Interviewer: The target is a DUF4280 domain-containing protein from Bacillales: MMLALLQVLAMGLFSPEYSYVVRGATLKCSQGTDPGILNLPWCHGVYSLDKPVMNVADHVPGVNIGCFGFCKAAGGDVCVPQTFSKWTDGKHDVLIDNEHALLSRSQLVCNRSGIITIEKDGQD
The starting design is a 94-residue minibinder: SRQRLSARNPNGEVMLEITITAFKDGSRVIRFRANRAAMSDDDFRLYRRSLEADAGIGLPVDFDSPVNEFDLPTKARQRAFSQALIDLIEEELQ
How does it sit?

Designer: Every structure and outcome here is a computed prediction, with no experiment behind it. The binder's first strand pairs with the target's G45 to L49, and its R4 and R8 form salt bridges with target D50. Its sheet and helices cradle the target's hydrophobic N-terminal stretch, M1 to F14, which is mostly helical.

Interviewer: That design is the reference until an edit betters it. Binder S6 pairs its backbone with target Y47, and binder L93 grazes target L3 and Q7. How does S6→R/L93→Q alter the interaction?

Designer: The predicted interaction is diminished, and no reliable pose emerges. With the edits made together, neither can be singled out.

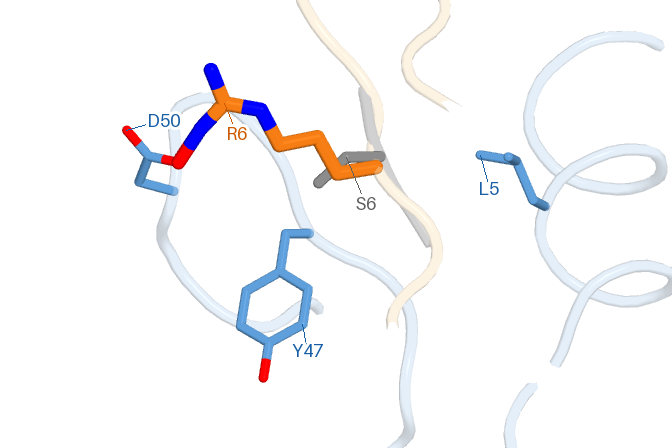
S6→R near target L5, Y47 and D50, with the old side chain gray, the new one orange and the target blue. These views use one predicted model apiece and draw its polar contacts as dashes; the description keeps to bonds found in a majority of the models.

Interviewer: E92, in the binder's second helix, rests against target L3. Is E92→D harmful or helpful?

Designer: Harmful in the prediction, which leaves the placement uncertain. Aspartate keeps the charge, but it may be too short to reach L3, and it suits helices less well.

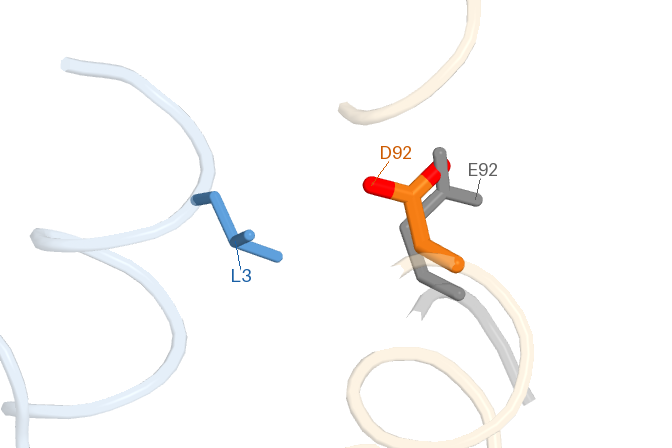
E92→D beside target L3.

Interviewer: In that helix, L85 packs against target L9 and A10. Does L85→Q impair binding?

Designer: Yes, predicted binding is impaired, with no dependable pose. A polar amide is probably a poor partner for those nonpolar side chains.

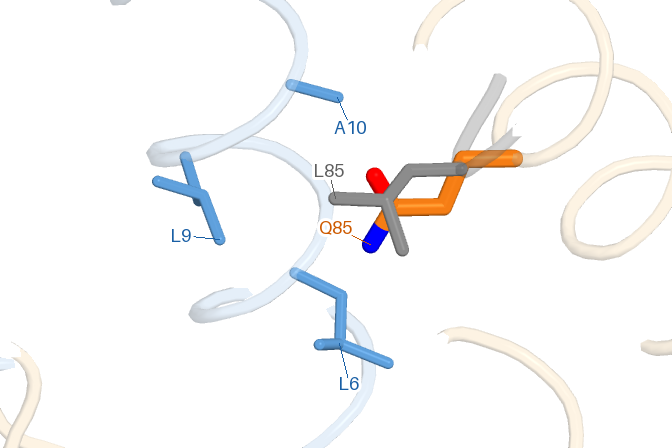
L85→Q laid onto the earlier design's pose, with target L6, L9 and A10.

Interviewer: A turn along, I89 contacts target L3, L6 and Q7. What does I89→G do?

Designer: It leaves predicted binding about unchanged. Glycine only brushes L3 and Q7, and the binder loses R8's salt bridge and some packing by L46 and I86. However, binder S82 gains packing on target A10 and L13, and binder L85 a backbone hydrogen bond to target Q7, which may compensate. The reference keeps isoleucine.

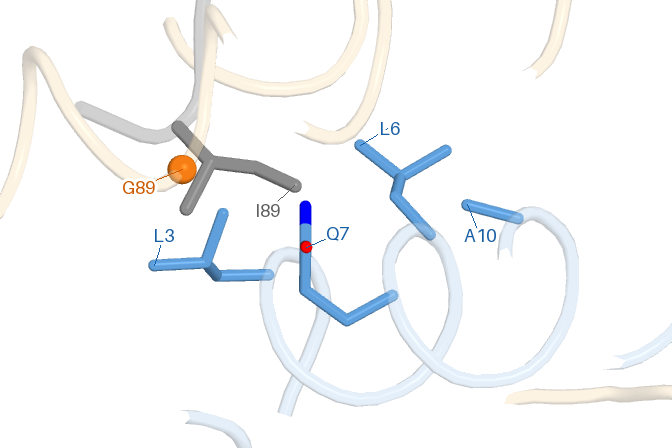
I89→G with target L3, L6, Q7 and A10.

Interviewer: Back to binder L93, at the fringe of target L3 and Q7. How does L93→I alter the interaction?

Designer: The modelled interaction is essentially unaltered, so leucine stays. Isoleucine just skims L3, suggesting that branching matters little at this edge.

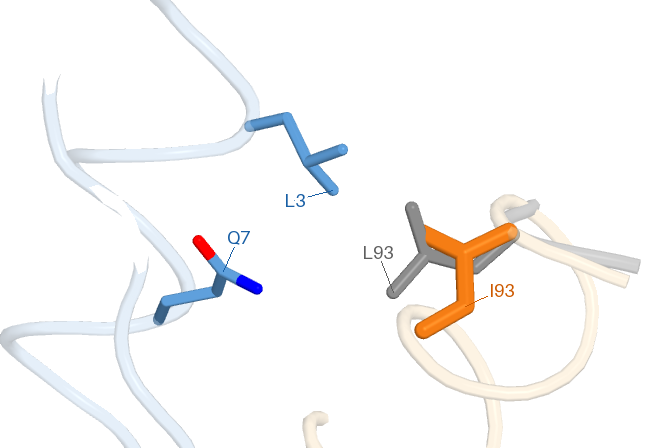
L93→I near target L3 and Q7.

Interviewer: Binder I86 lies against target M11. Is I86→Y harmful or helpful?

Designer: It is predicted to be harmful, and the binder finds no convincing position. The larger ring may not fit where isoleucine meets the methionine.

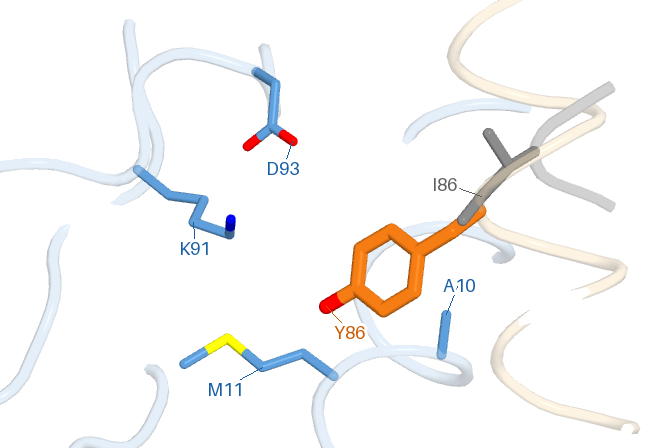
I86→Y with target A10, M11, K91 and D93.

Interviewer: R28, on the binder's third strand, packs against target L13 and hydrogen-bonds to its backbone. Does R28→K impair binding?

Designer: No, predicted binding is left about intact. Lysine loses the packing but keeps the hydrogen bond, which may be the more useful contact. Arginine remains in the reference.

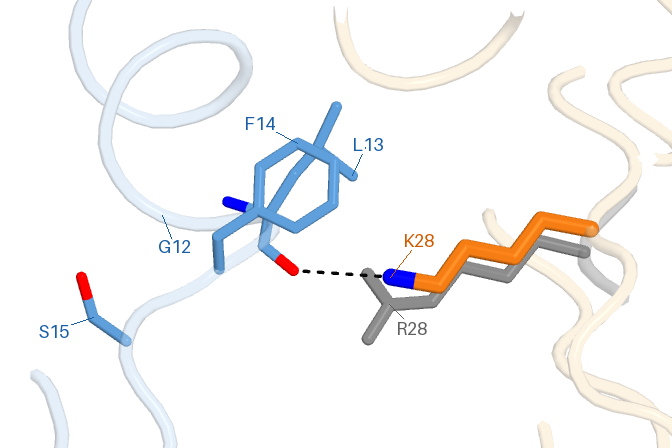
R28→K beside target G12 to S15.

Interviewer: Binder F63 is in a loop with no steady target contact, while R79, in the second helix, leans on target F14. What does F63→M/R79→V do?

Designer: It enhances predicted binding, and this design becomes the reference. M63 makes no lasting contact either, and V79 still meets F14. A nonpolar valine may suit that ring, but the credit cannot be divided between the edits.

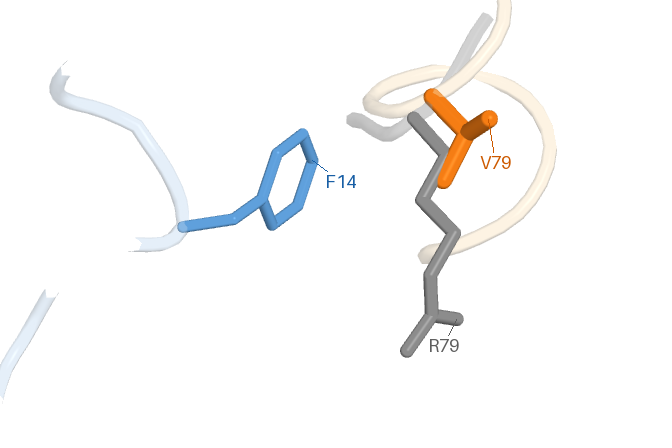
R79→V beside target F14.

Interviewer: Binder S82 now also touches target F14. How does S82→A alter the interaction?

Designer: The predicted interaction is greatly diminished, with no trustworthy pose. In the starting design, serine hydrogen-bonds to the backbone of target A10, so the missing hydroxyl is a plausible cause.

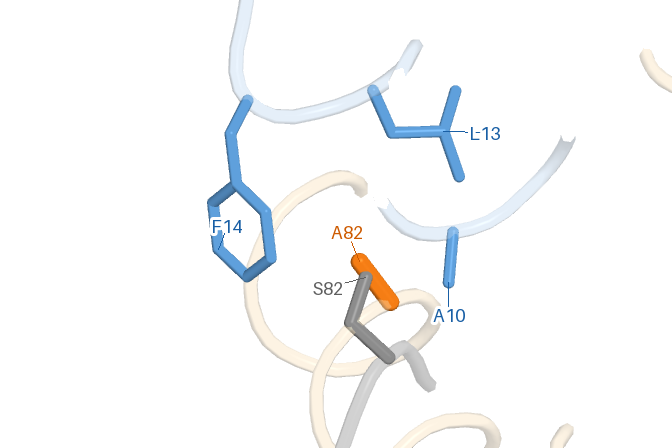
S82→A with target A10, L13 and F14.

Interviewer: D25, in a binder loop, has no stable contact with the target. Is D25→K harmful or helpful?

Designer: Helpful, by the prediction, and it joins the reference. Lysine makes no stable contact either, so the interface does not explain the gain.

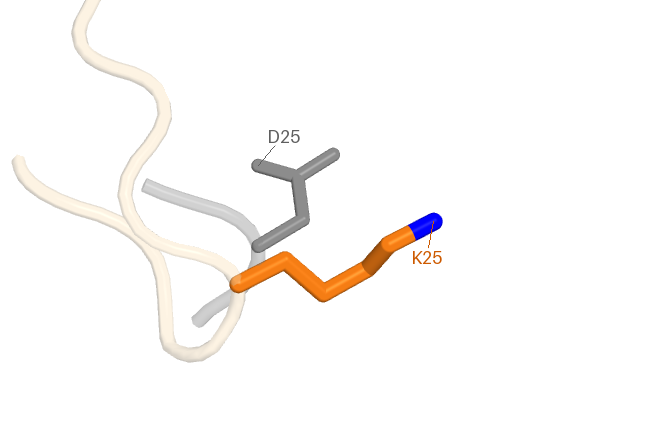
D25→K, with no target residue close enough to draw.

Interviewer: Binder R4 pairs its backbone with target L49 and forms a salt bridge with target D50. Does R4→L impair binding?

Designer: Yes, modelled binding is impaired. Leucine keeps the backbone bond and packs on L49, but that apparently cannot replace the charge pair.

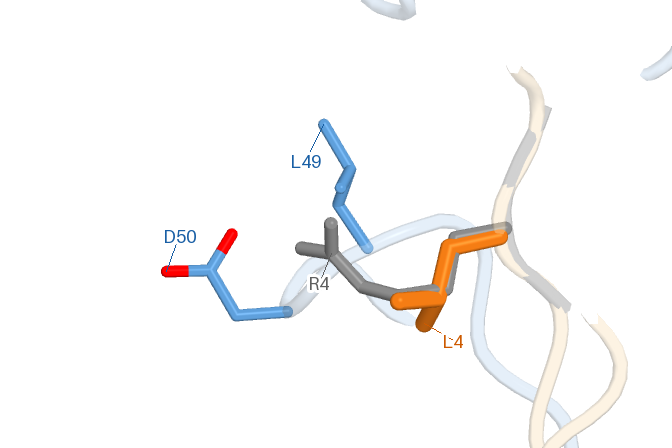
R4→L with target L49 and D50.

Interviewer: On the same strand, S6 shares a backbone hydrogen bond with target Y47. What does S6→P do?

Designer: It severely impairs predicted binding, leaving the pose unresolved. Proline lacks a backbone NH and distorts strands, so it probably breaks the pairing. The earlier arginine keeps that NH, so that design would need another explanation.

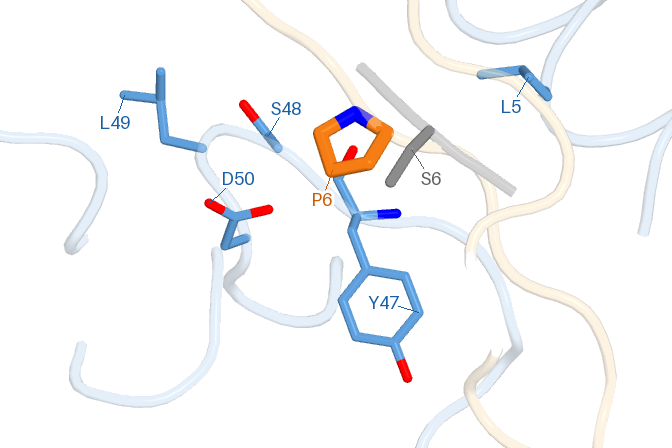
S6→P laid onto the earlier design's pose, with target L5 and Y47 to D50.

Interviewer: Binder R8 bonds to the backbone of target G45, lies against target Y47 and forms a salt bridge with D50. How does R8→K alter the interaction?

Designer: The computed interaction is sharply diminished. Lysine keeps the G45 and Y47 contacts but loses the salt bridge, perhaps for lack of arginine's reach and broad charged tip. That bridge also disappears with I89→G at little net cost, so it may not be the whole story.

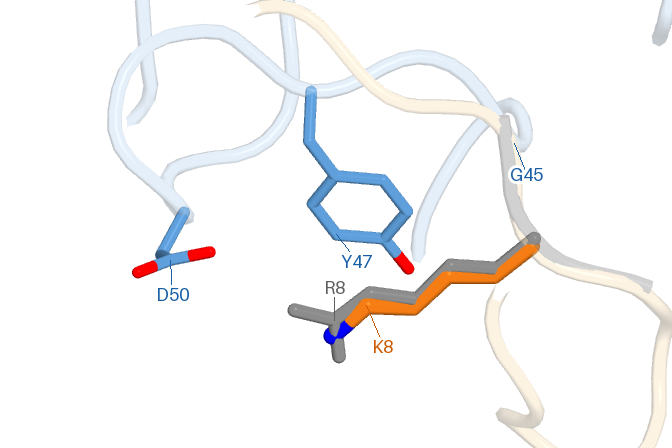
R8→K with target G45, Y47 and D50.

Interviewer: Q78, in the binder's second helix, packs against target F14. Is Q78→M harmful or helpful?

Designer: Very harmful in the prediction. Methionine keeps F14 and adds target L13, so the contacts do not account for the decline.

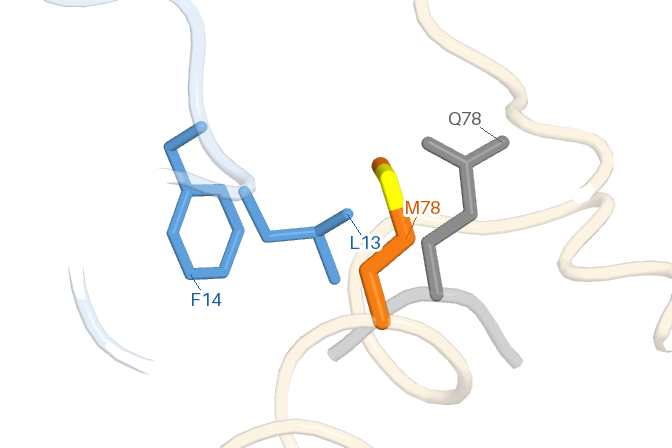
Q78→M with target L13 and F14.

Interviewer: Binder N9, in the loop after the first strand, grazes target M1. Does N9→L impair binding?

Designer: Yes, predicted binding is badly impaired. Leucine still only grazes M1. Binder P10 loses its packing there, while binder A7 gains it and binder L5 meets target L5. Asparagine often supports turns, so the loop may be shifting.

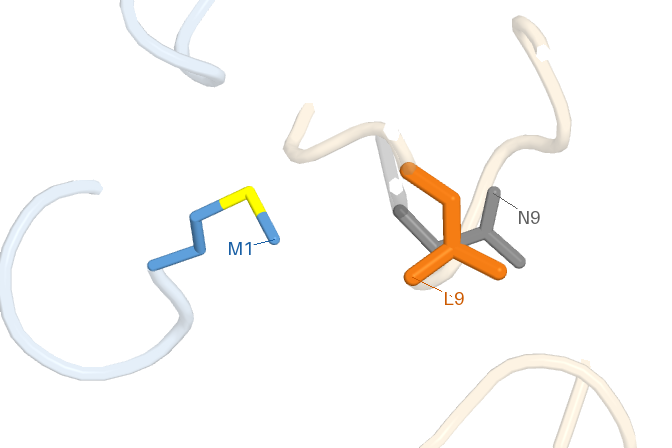
N9→L near target M1.

Interviewer: L46, in the binder's first helix, packs against target M2 and L3. What does L46→Q do?

Designer: It impairs predicted binding. Glutamine keeps M2 but trades its packing on L3 for a hydrogen bond to that residue's backbone, while binder L5 picks up target L5. This patch seems to prefer a nonpolar partner.

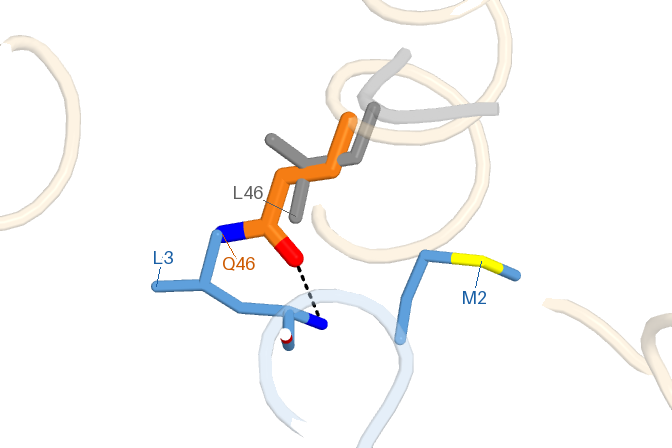
L46→Q with target M2 and L3.

Interviewer: Binder N9 skims target M1, and in this reference binder S82 hydrogen-bonds to the backbone of target A10. How does N9→W/S82→I alter the interaction?

Designer: The predicted interaction is much diminished. Tryptophan packs on M1, and isoleucine on target L13 and F14, without the hydrogen bond. Binder L46 and L85 gain contact with target L6, but binder P10, F32 and S50 lose packing. Either edit could be responsible, since both positions also fare poorly when changed alone.

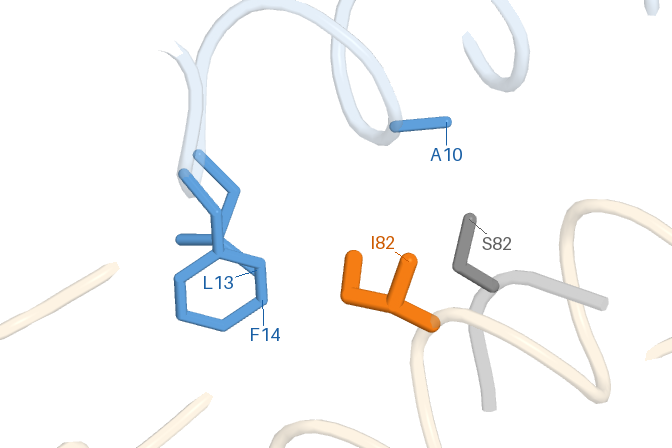
S82→I with target A10, L13 and F14.

Interviewer: D54, in the binder's first helix, makes no persistent target contact. Is D54→L harmful or helpful?

Designer: It is predicted to help, and this becomes the reference. Leucine makes no persistent contact either. It favors helices more than aspartate does and might steady the binder, but that is conjecture.

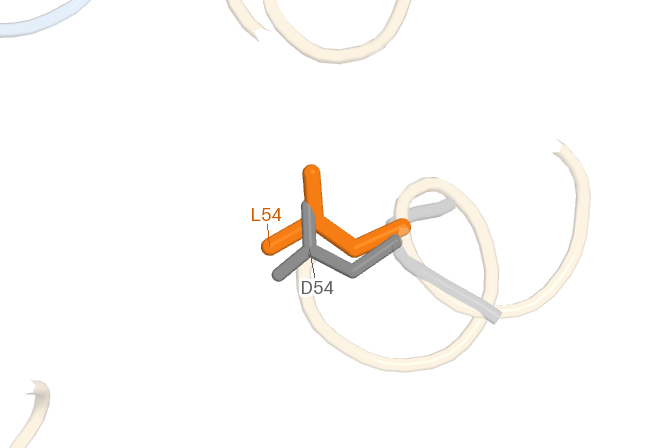
D54→L, with no target residue near enough to show.

Interviewer: I18, on the binder's second strand, contacts target L5 and L9. Does I18→M impair binding?

Designer: No, predicted binding stays about the same. Methionine keeps both contacts, though binder L85 loses target L9. Either hydrophobic side chain seems to serve, and isoleucine stays.

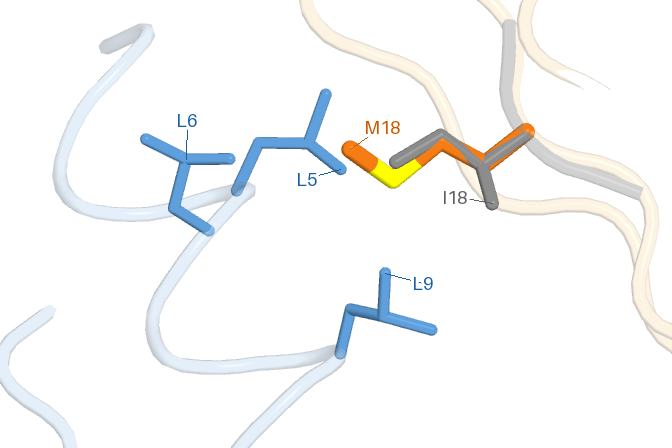
I18→M with target L5, L6 and L9.

Interviewer: Which design is best overall?

Designer: The one carrying D25→K/D54→L/F63→M/R79→V: SRQRLSARNPNGEVMLEITITAFKKGSRVIRFRANRAAMSDDDFRLYRRSLEALAGIGLPVDMDSPVNEFDLPTKARQVAFSQALIDLIEEELQ
Its predicted binding is far better than the starting design's, and its interface is modelled with confidence. Of the edited residues, only V79 steadily touches the target.

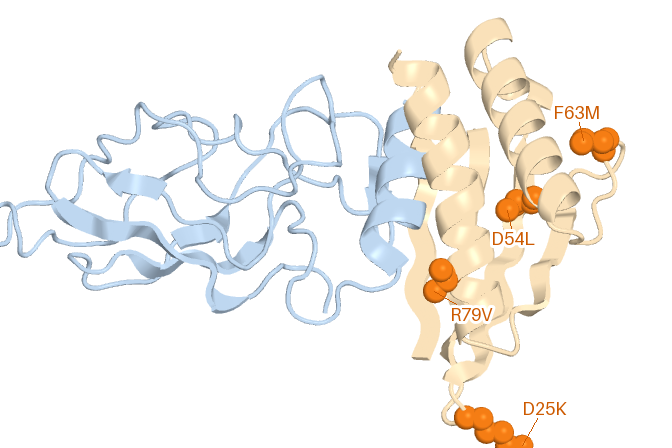
The final complex, with the target pale blue, the binder pale orange and the side chains changed from the start as orange spheres.

Interviewer: So what does this target want from a binder?

Designer: The predictions favor an unbroken strand paired with target G45 to L49, with arginines at binder positions 4 and 8 facing target D50. They also favor a hydrophobic cradle for the target's helix, including leucines at binder 46 and 85, isoleucine at 86, and isoleucine or methionine at 18. Among the polar residues, they favor keeping binder S82, whose hydroxyl can reach the target's backbone, along with N9, Q78 and E92.

Binder 28 accepts arginine or lysine, and 89 and 93 tolerate the changes tried. Away from the contacts, lysine at 25 and leucine at 54 are preferred to aspartate. The things to avoid are proline in the pairing strand, glutamine at 46 or 85, tyrosine at 86, and the assumption that extra hydrophobic contact always improves predicted binding.